# Substitutions in a minibinder against plant eIF2β

The target is the beta subunit of eukaryotic translation initiation factor 2 from flowering plants, possibly a single domain of it: MTTPQVFRQGTKVVVFANFMEVCLEMHRQPEHVMTFLLAELRTIGSLDKQQRLVVKGRFATINFKVIFQRYMSEYFTCNVCNGTDTILSMEETQLRCEQCGSERFVAAI

The starting design is a minibinder of 74 residues: QNVTKEELIAALKRFRFSDEIIEEAVKIYEKNKDKADNRLSEFDKGGRGALAFIQALYNDDDGKLIVIGASPAQ

In silico complex, binder last:
Amino acid sequence: MTTPQVFRQGTKVVVFANFMEVCLEMHRQPEHVMTFLLAELRTIGSLDKQQRLVVKGRFATINFKVIFQRYMSEYFTCNVCNGTDTILSMEETQLRCEQCGSERFVAAI
Amino acid sequence: QNVTKEELIAALKRFRFSDEIIEEAVKIYEKNKDKADNRLSEFDKGGRGALAFIQALYNDDDGKLIVIGASPAQ
């Protein structure tokens, strides 16, 4: 799995450079992932013209890694078999594992 | 029912957003509250652990997506 690549731009902004790559690898909507990240970081952000996630504030790579692991635990990884072949249904607010067939409800964002 | 400016500020303070970020969020809110493509979410009063969260999505003049978020319940 791709590790977040994060760098500072100026004194008050951090750029999650490979944000879109990470979202695509998980097959998750960027809007869903970034809303969770920004809520956990308690800040605002936007996608720039290169589709990198620009985040207001001073954060280290470890901050993004920890929060991203929380996202994966809640919305990506099966809690029964630890498989990652999962489908997130926003309509049913449900995570379905294609490896073991388990399903669970997840919090709406 | 749309979130008012006062409700947005109260929620961000409750979730311990910094005053600097709250000022930025209010500027974004005021600039975008009347645009057709902008959305503000209501408080989730029934969220886990009595958390309130706000989710607002904007498109600016350059088409950039701007997100203001409050923390969901853990």

The site spans a helical face of the target (E31 to E40), a loop (R42, T43) and a strand (I44 to L47), with K56, the helix carrying E74, and the C-terminal A107 to I109 around them. The starting binder meets it mainly through its second helix and third strand.

All structures are predicted, and every outcome is a computed assessment of the interface, not a measurement. Each trial modifies the incumbent, the best design so far, and its substitutions are kept only if the variant outperforms it. Residues belong to the binder unless assigned to the target.

## Trial 1: F17T/Q55L/G69W

Loop residue F17 rests against target R42 and T43. On the strands, Q55 grazes target T35 and I109, and G69 grazes target L38 and A39. The variant underperforms in silico and cannot be placed reliably. Tryptophan may be too bulky beside the target helix, though its effect is not isolated.

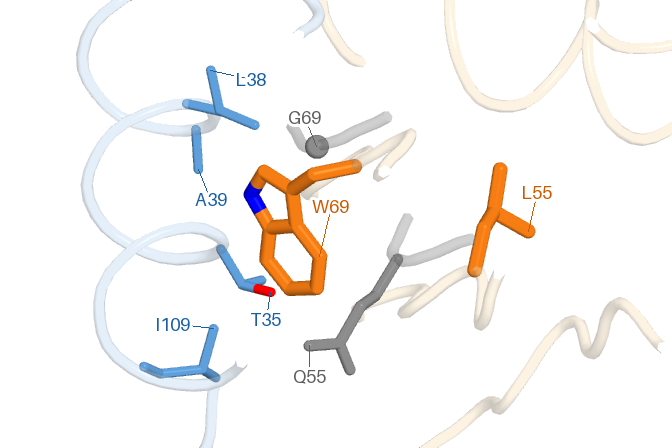
G69W and Q55L near target T35, L38, A39 and I109, with old side chains gray, new ones orange and target residues blue. Throughout, dashed lines are the polar contacts of just the one model drawn; a bond that most other predictions lack is treated as absent in the text.

## Trial 2: E24Y/L65K/V67H

In the second helix, E24 contacts target I44 and forms a salt bridge with target K56. In the third strand, L65 lies against target E31, and V67 against target T35 and L38. The predicted effect is negative, and the binding mode is uncertain. Losing both the charge pair and a compact hydrophobic contact could account for this.

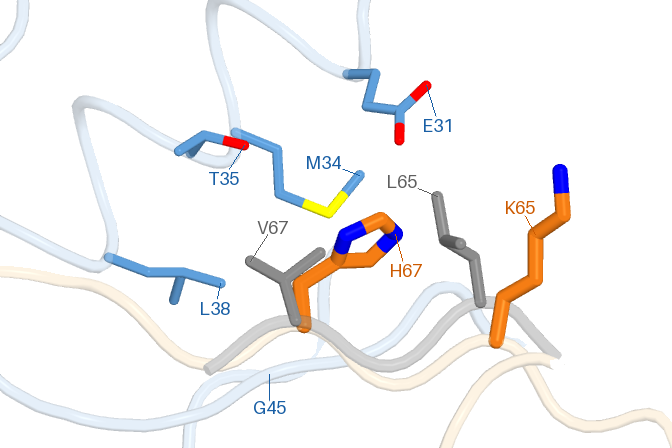
V67H and L65K with target E31, M34, T35, L38 and G45.

## Trial 3: F17V/A50Y/L65Q

F17 contacts target R42 and T43, L65 contacts target E31, and A50, in the second strand, has no stable partner. The variant outperforms the starting design in silico and becomes the incumbent.

The binder shifts. Y50 lies against target A39 and E40 and hydrogen-bonds to the latter, Q65 still meets target E31, and V17 only brushes target R42. Elsewhere, R16 gains a backbone hydrogen bond to target R42, E20 pairs with target K56, and I21 reaches target I44. Tyrosine plausibly fills unused space, and glutamine may suit an acidic neighbour better than leucine, but the credit cannot be divided.

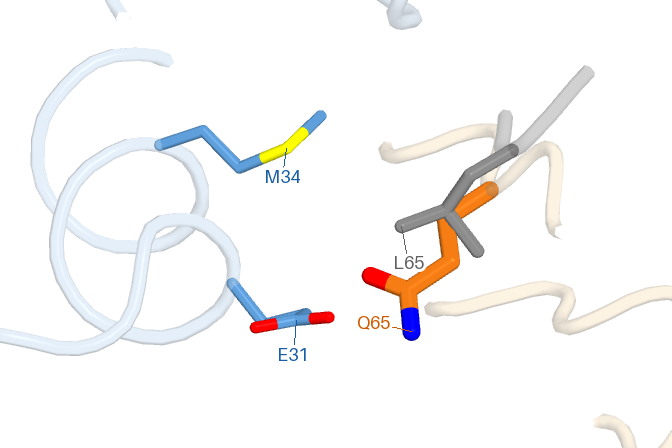
L65Q beside target E31 and M34.

## Trial 4: K45P

Loop residue K45 lies against target E74 and forms a salt bridge with it. Proline is predicted to boost binding greatly, and this variant becomes the incumbent.

P45 contacts target E74 and A107, and the backbone of G46 now hydrogen-bonds to target E74, while V67 loses contact with target M34. Proline restricts backbone motion and probably holds the loop in a shape worth more than the exposed charge pair.

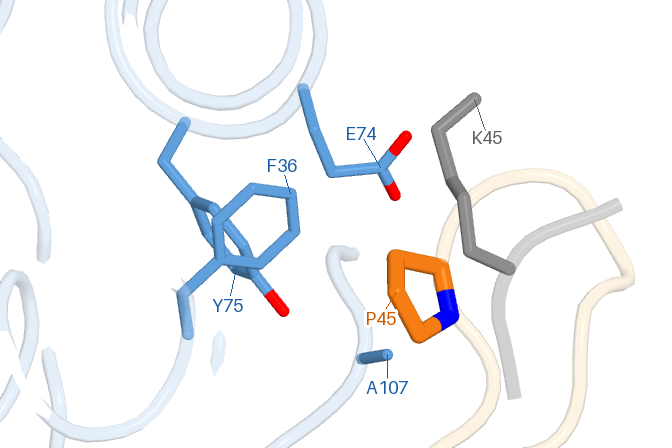
K45P with target F36, E74, Y75 and A107.

## Trial 5: P45A/Y50R/S71V

P45 contacts target E74 and A107, while Y50 covers target F36, A39 and E40, hydrogen-bonding to the last. Loop residue S71 makes backbone hydrogen bonds with target A39 and R42. The variant is predicted to bind much more weakly, with no dependable placement. Loop rigidity, aromatic packing and a hydroxyl disappear together, and any could matter.

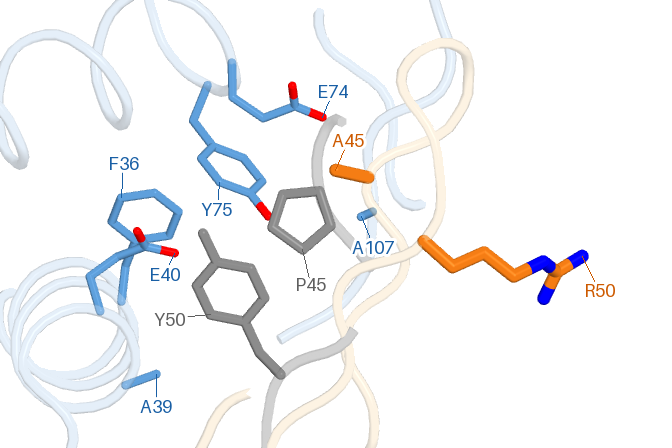
P45A and Y50R with target F36, A39, E40, E74, Y75 and A107.

## Trial 6: I21F/A56R/S71A

Helical I21 sits against target I44 and K56, strand residue A56 has no lasting contact, and S71 bonds to target A39 and R42. The predicted effect is strongly negative. No convincing complex emerges, perhaps because the new ring or the long arginine crowds the interface.

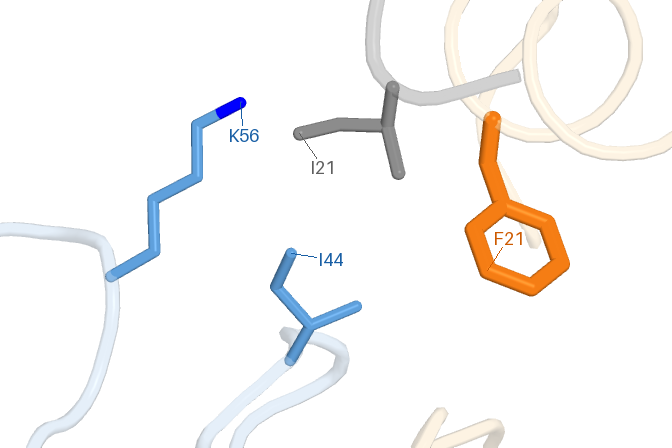
I21F beside target I44 and K56.

## Trial 7: I66L/S71A/P72S

I66 lightly touches target I44, G45 and S46. S71 bonds to target A39 and R42, and P72 skims that same arginine. Together the substitutions are predicted to diminish binding sharply, leaving the binder's position unresolved. Changes to the third strand and the loop after it may disturb their backbone bonds to the target.

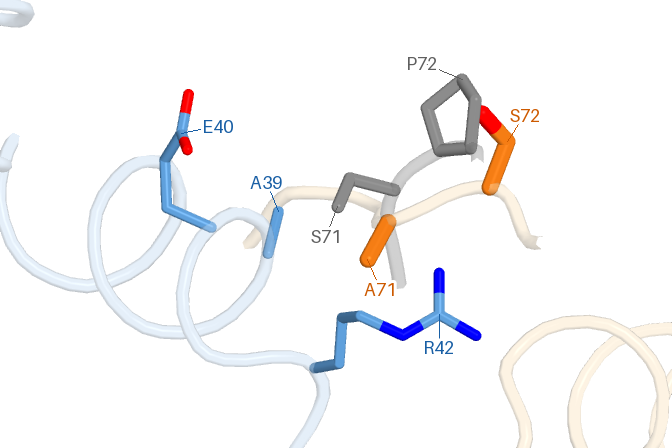
S71A and P72S, overlaid on the earlier design's pose, with target A39, E40 and R42.

## Trial 8: I66L

Here I66, which only skirts target I44, G45 and S46, is replaced alone. The variant underperforms heavily in silico and lacks a reliable pose. Such light contacts do not explain the loss. Isoleucine's β-branching favours strands, so it may support the geometry that pairs this strand with the target's.

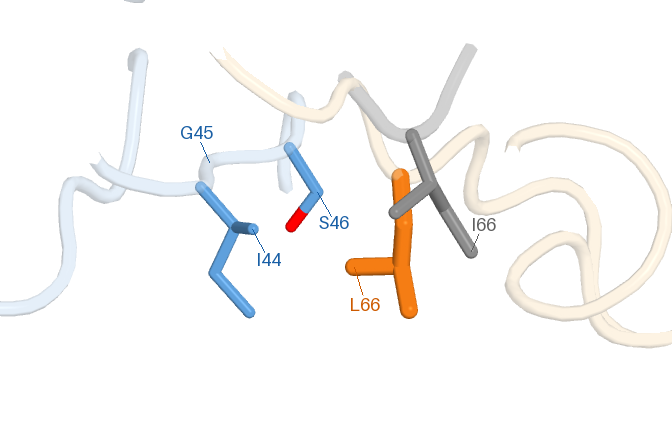
I66L alongside target I44, G45 and S46.

## Trial 9: E24D

E24 lies across target I44 and K56 and forms a salt bridge with the lysine. With aspartate, the design is predicted to bind far more weakly, and its placement is uncertain. Since the charge is preserved, the missing methylene probably matters for reach and packing, or for helix stability.

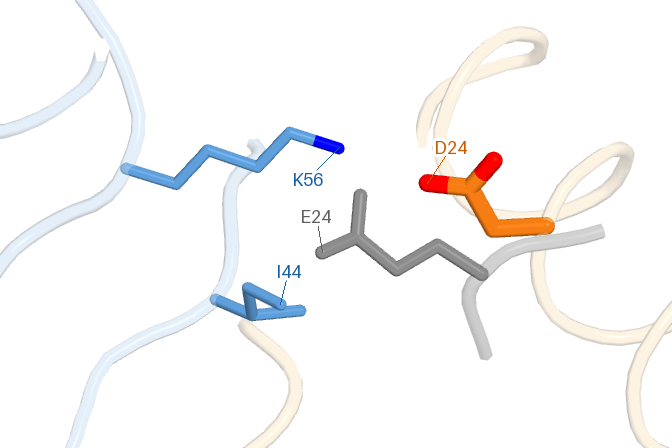
E24D with target I44 and K56.

## Trial 10: I21F

I21, nestled against target I44 and K56, now changes by itself. The predicted effect is strongly negative, with no well-defined complex. Both side chains are hydrophobic, which suggests that the space fits isoleucine but not a broad, rigid ring. This substitution could suffice to explain trial 6.

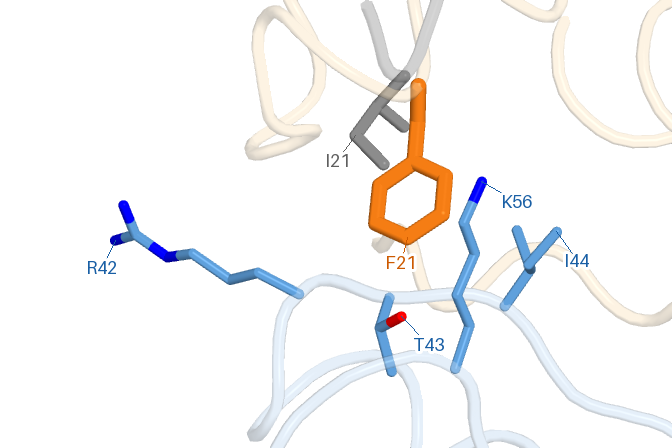
I21F with target R42, T43, I44 and K56.

## Trial 11: K64Q

Loop residue K64 hydrogen-bonds to the backbone of target L47. Glutamine is predicted to diminish binding greatly, and the binder has no assured position. It can donate hydrogen bonds, but may lack the reach and charge to make this one.

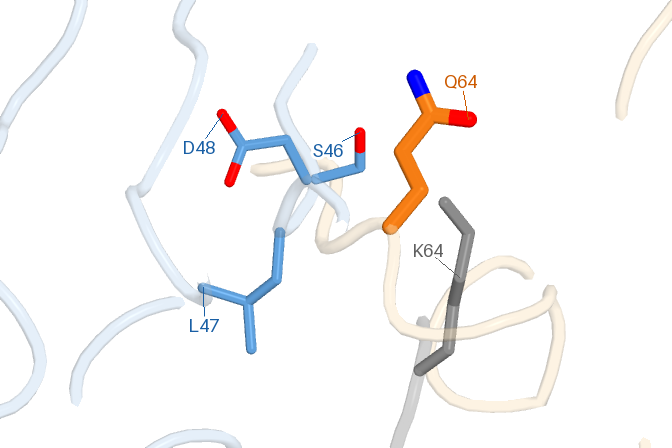
K64Q, overlaid on the earlier design's pose, near target S46, L47 and D48.

## Trial 12: I21F/D37T/I66L

I21 contacts target I44 and K56, I66 grazes the target strand, and D37, in the first strand, has no persistent partner. This combination underperforms by a wide margin in silico and yields no trustworthy pose. I21F and I66L are each unfavourable alone, so D37T cannot be judged, except that it does not rescue them.

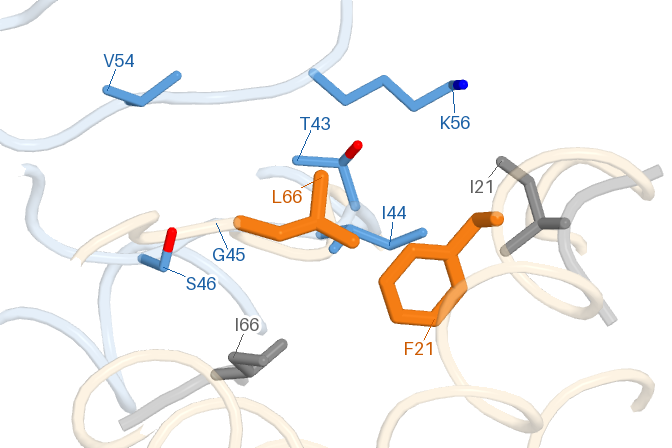
I21F and I66L, overlaid on the earlier design's pose, with target T43 to S46, V54 and K56.

## Trial 13: E42R/F43Y/K64R

In the first strand, E42 has no steady contact and F43 rests on target I109. K64 bonds to the backbone of target L47. The variant is predicted to bind much more weakly.

Binder R42 remains unengaged, Y43 keeps target I109, and R64 lies against target D48 without the backbone bond. New contacts join I21 to target T43, V67 to target M34, and D62 to target K49 by a salt bridge. However, P45 leaves target A107, G46 loses its bond to target E74, and R48 loses a salt bridge to target E40. The losses along this loop, and at position 64, probably outweigh the gains.

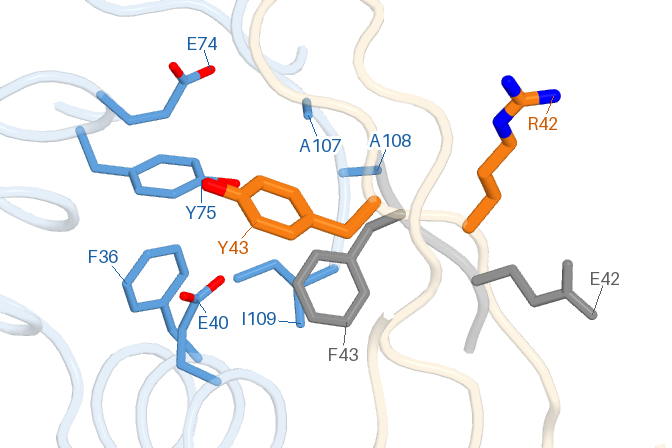
F43Y and E42R with target F36, E40, E74, Y75 and A107 to I109.

## Trial 14: S71A

S71 shares a backbone hydrogen bond with target A39 and also bonds to target R42. Alanine alone underperforms in silico. It keeps the bond to target A39 and packs against that residue, and E20 pairs with target K12, but the bond to target R42 is gone. The serine hydroxyl probably supports that link. This smaller loss is unlikely to explain trials 6 and 7 by itself.

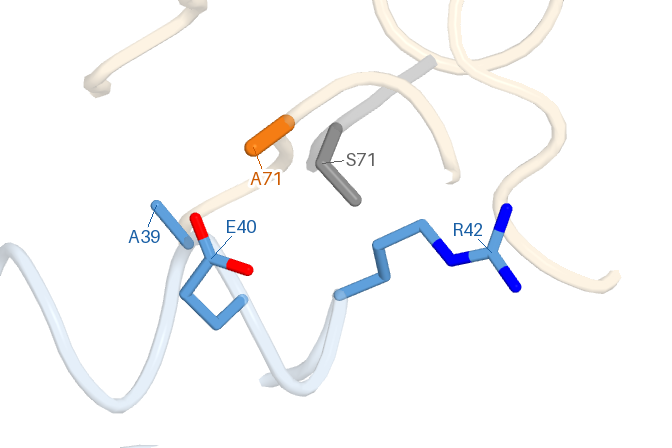
S71A with target A39, E40 and R42.

## Trial 15: F15Y/G46A/G69A

F15, in the first helix, brushes target R42. The backbone of G46 bonds to target E74, and that of G69 pairs with the backbone of target T43. The predicted effect is negative.

Y15 remains peripheral, and A69 keeps its bond while adding contacts with target L38 and A39. Contacts also form between E20 and target K12, I21 and target T43, and V67 and target M34. Yet A46 and P45 both disengage from target E74, and E24 no longer packs against target I44 and K56. The loop may need glycine's backbone freedom, or the methyl at 69 may displace the binder.

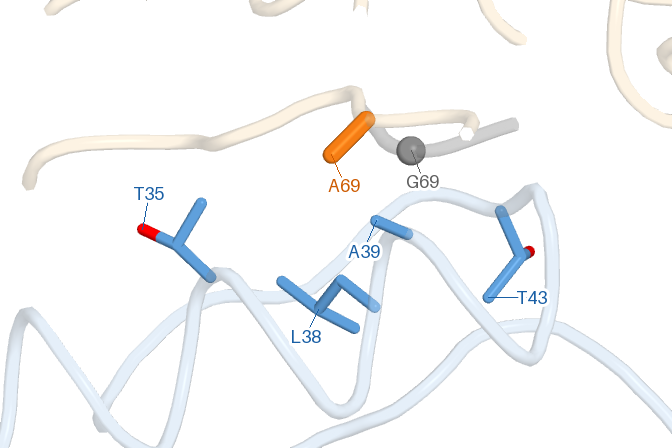
G69A with target T35, L38, A39 and T43.

## Trial 16: L51M/K64E/A73G

Strand residue L51 grazes target A39, K64 bonds to target L47, and A73, near the C-terminus, skims target R42. The set is predicted to diminish binding severely, and no credible pose results. Given trial 11, K64E is the likeliest cause, since glutamate cannot donate lysine's hydrogen bond.

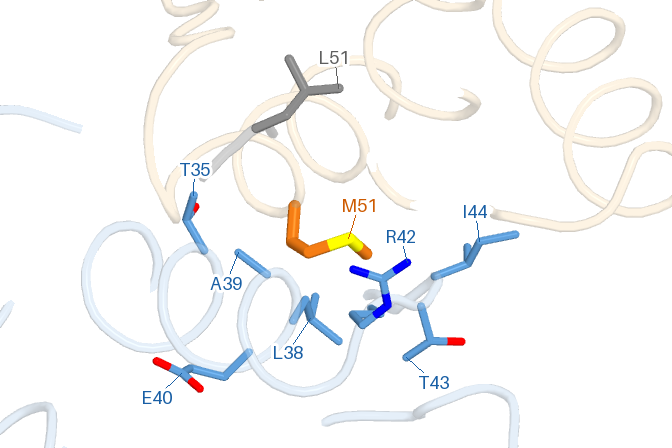
L51M, overlaid on the earlier design's pose, with target T35, L38 to E40 and R42 to I44.

## Trial 17: Q65P/V67A/A70V

Q65 meets target E31, and V67 contacts target T35 and L38 while pairing with the backbone of target G45. A70 lightly touches target L38, A39 and R42. In silico, the variant underperforms badly, with its placement unsettled. Proline may distort the strand and alanine may leave a gap, though neither is tested alone.

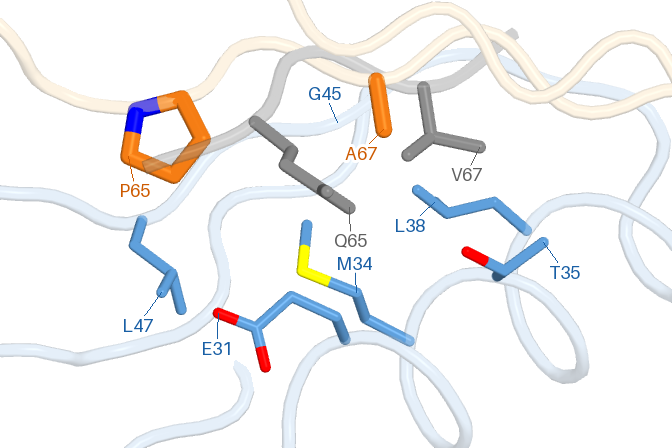
V67A and Q65P with target E31, M34, T35, L38, G45 and L47.

## Trial 18: D44E

Loop residue D44 makes only glancing contact with target A107. The predicted effect of glutamate is strongly negative, and the complex is poorly defined. Target contacts offer no explanation. Aspartate often stabilises turns, and may do so here just before P45.

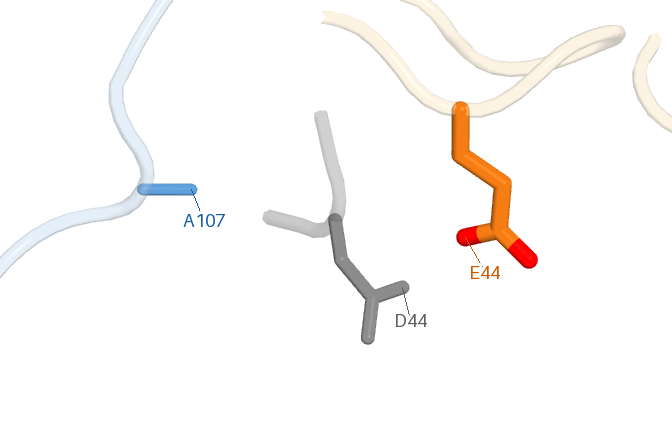
D44E, overlaid on the earlier design's pose, near target A107.

## Trial 19: E24F

E24 contacts target I44 and pairs with target K56. Carrying phenylalanine, the design is predicted to bind far more weakly and finds no dependable pose. Taken with E24D, and with E24Y in trial 2, this suggests that both glutamate's charge and its length matter.

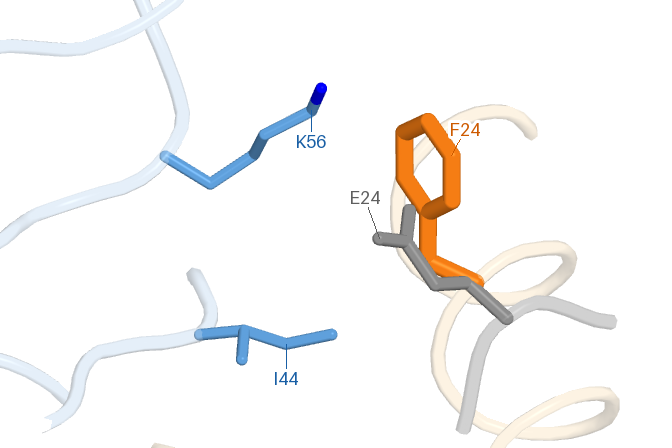
E24F beside target I44 and K56.

## What the predictions favour

The best design is the trial 4 variant, carrying F17V/K45P/A50Y/L65Q. Its interface is confidently modelled, and it is predicted to bind much more tightly than the starting design.

Final sequence: QNVTKEELIAALKRFRVSDEIIEEAVKIYEKNKDKADNRLSEFDPGGRGYLAFIQALYNDDDGKQIVIGASPAQ

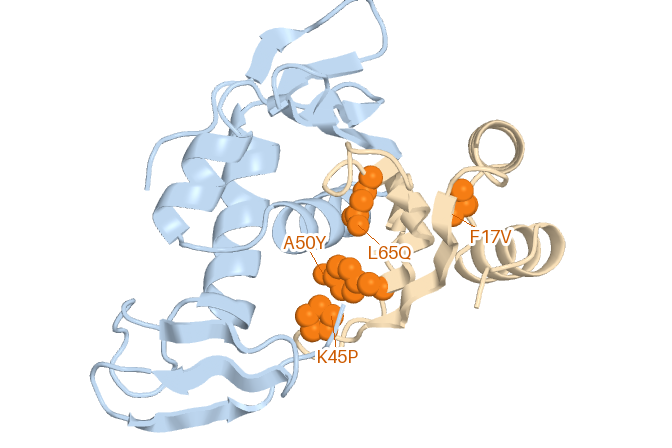
The final complex, with the target pale blue, the binder pale orange and side chains that differ from the start as orange spheres.

The predictions favour a binder that pairs with the target's exposed strand, here through backbone bonds from V67 to target G45 and from G69 to target T43. They prefer isoleucine at 66 within that strand, flanked by a lysine at 64 reaching target L47 and a serine at 71 linking target A39 and R42.

Aliphatic I21, I28 and I68 cover target I44, while a glutamate at 24 reaches target K56. Along the target helix, Q65 meets target E31, I54 and V67 meet target T35, and Y50 supplies a ring and hydroxyl at target F36 to E40, although none of these is tested singly. The loop facing target E74 and A107 fares best with aspartate at 44, proline at 45 and probably glycine at 46. Beside it, F43 covers target I109 and R48 pairs with target E40, despite lying near the like-charged target R70.

The models argue against phenylalanine at 21 or 24, replacing the lysine at 64 and, less certainly, adding bulk at 69. They also caution against assuming that conservative substitutions are safe: E24D, D44E and I66L each greatly diminish predicted binding, the latter two at positions that scarcely touch the target.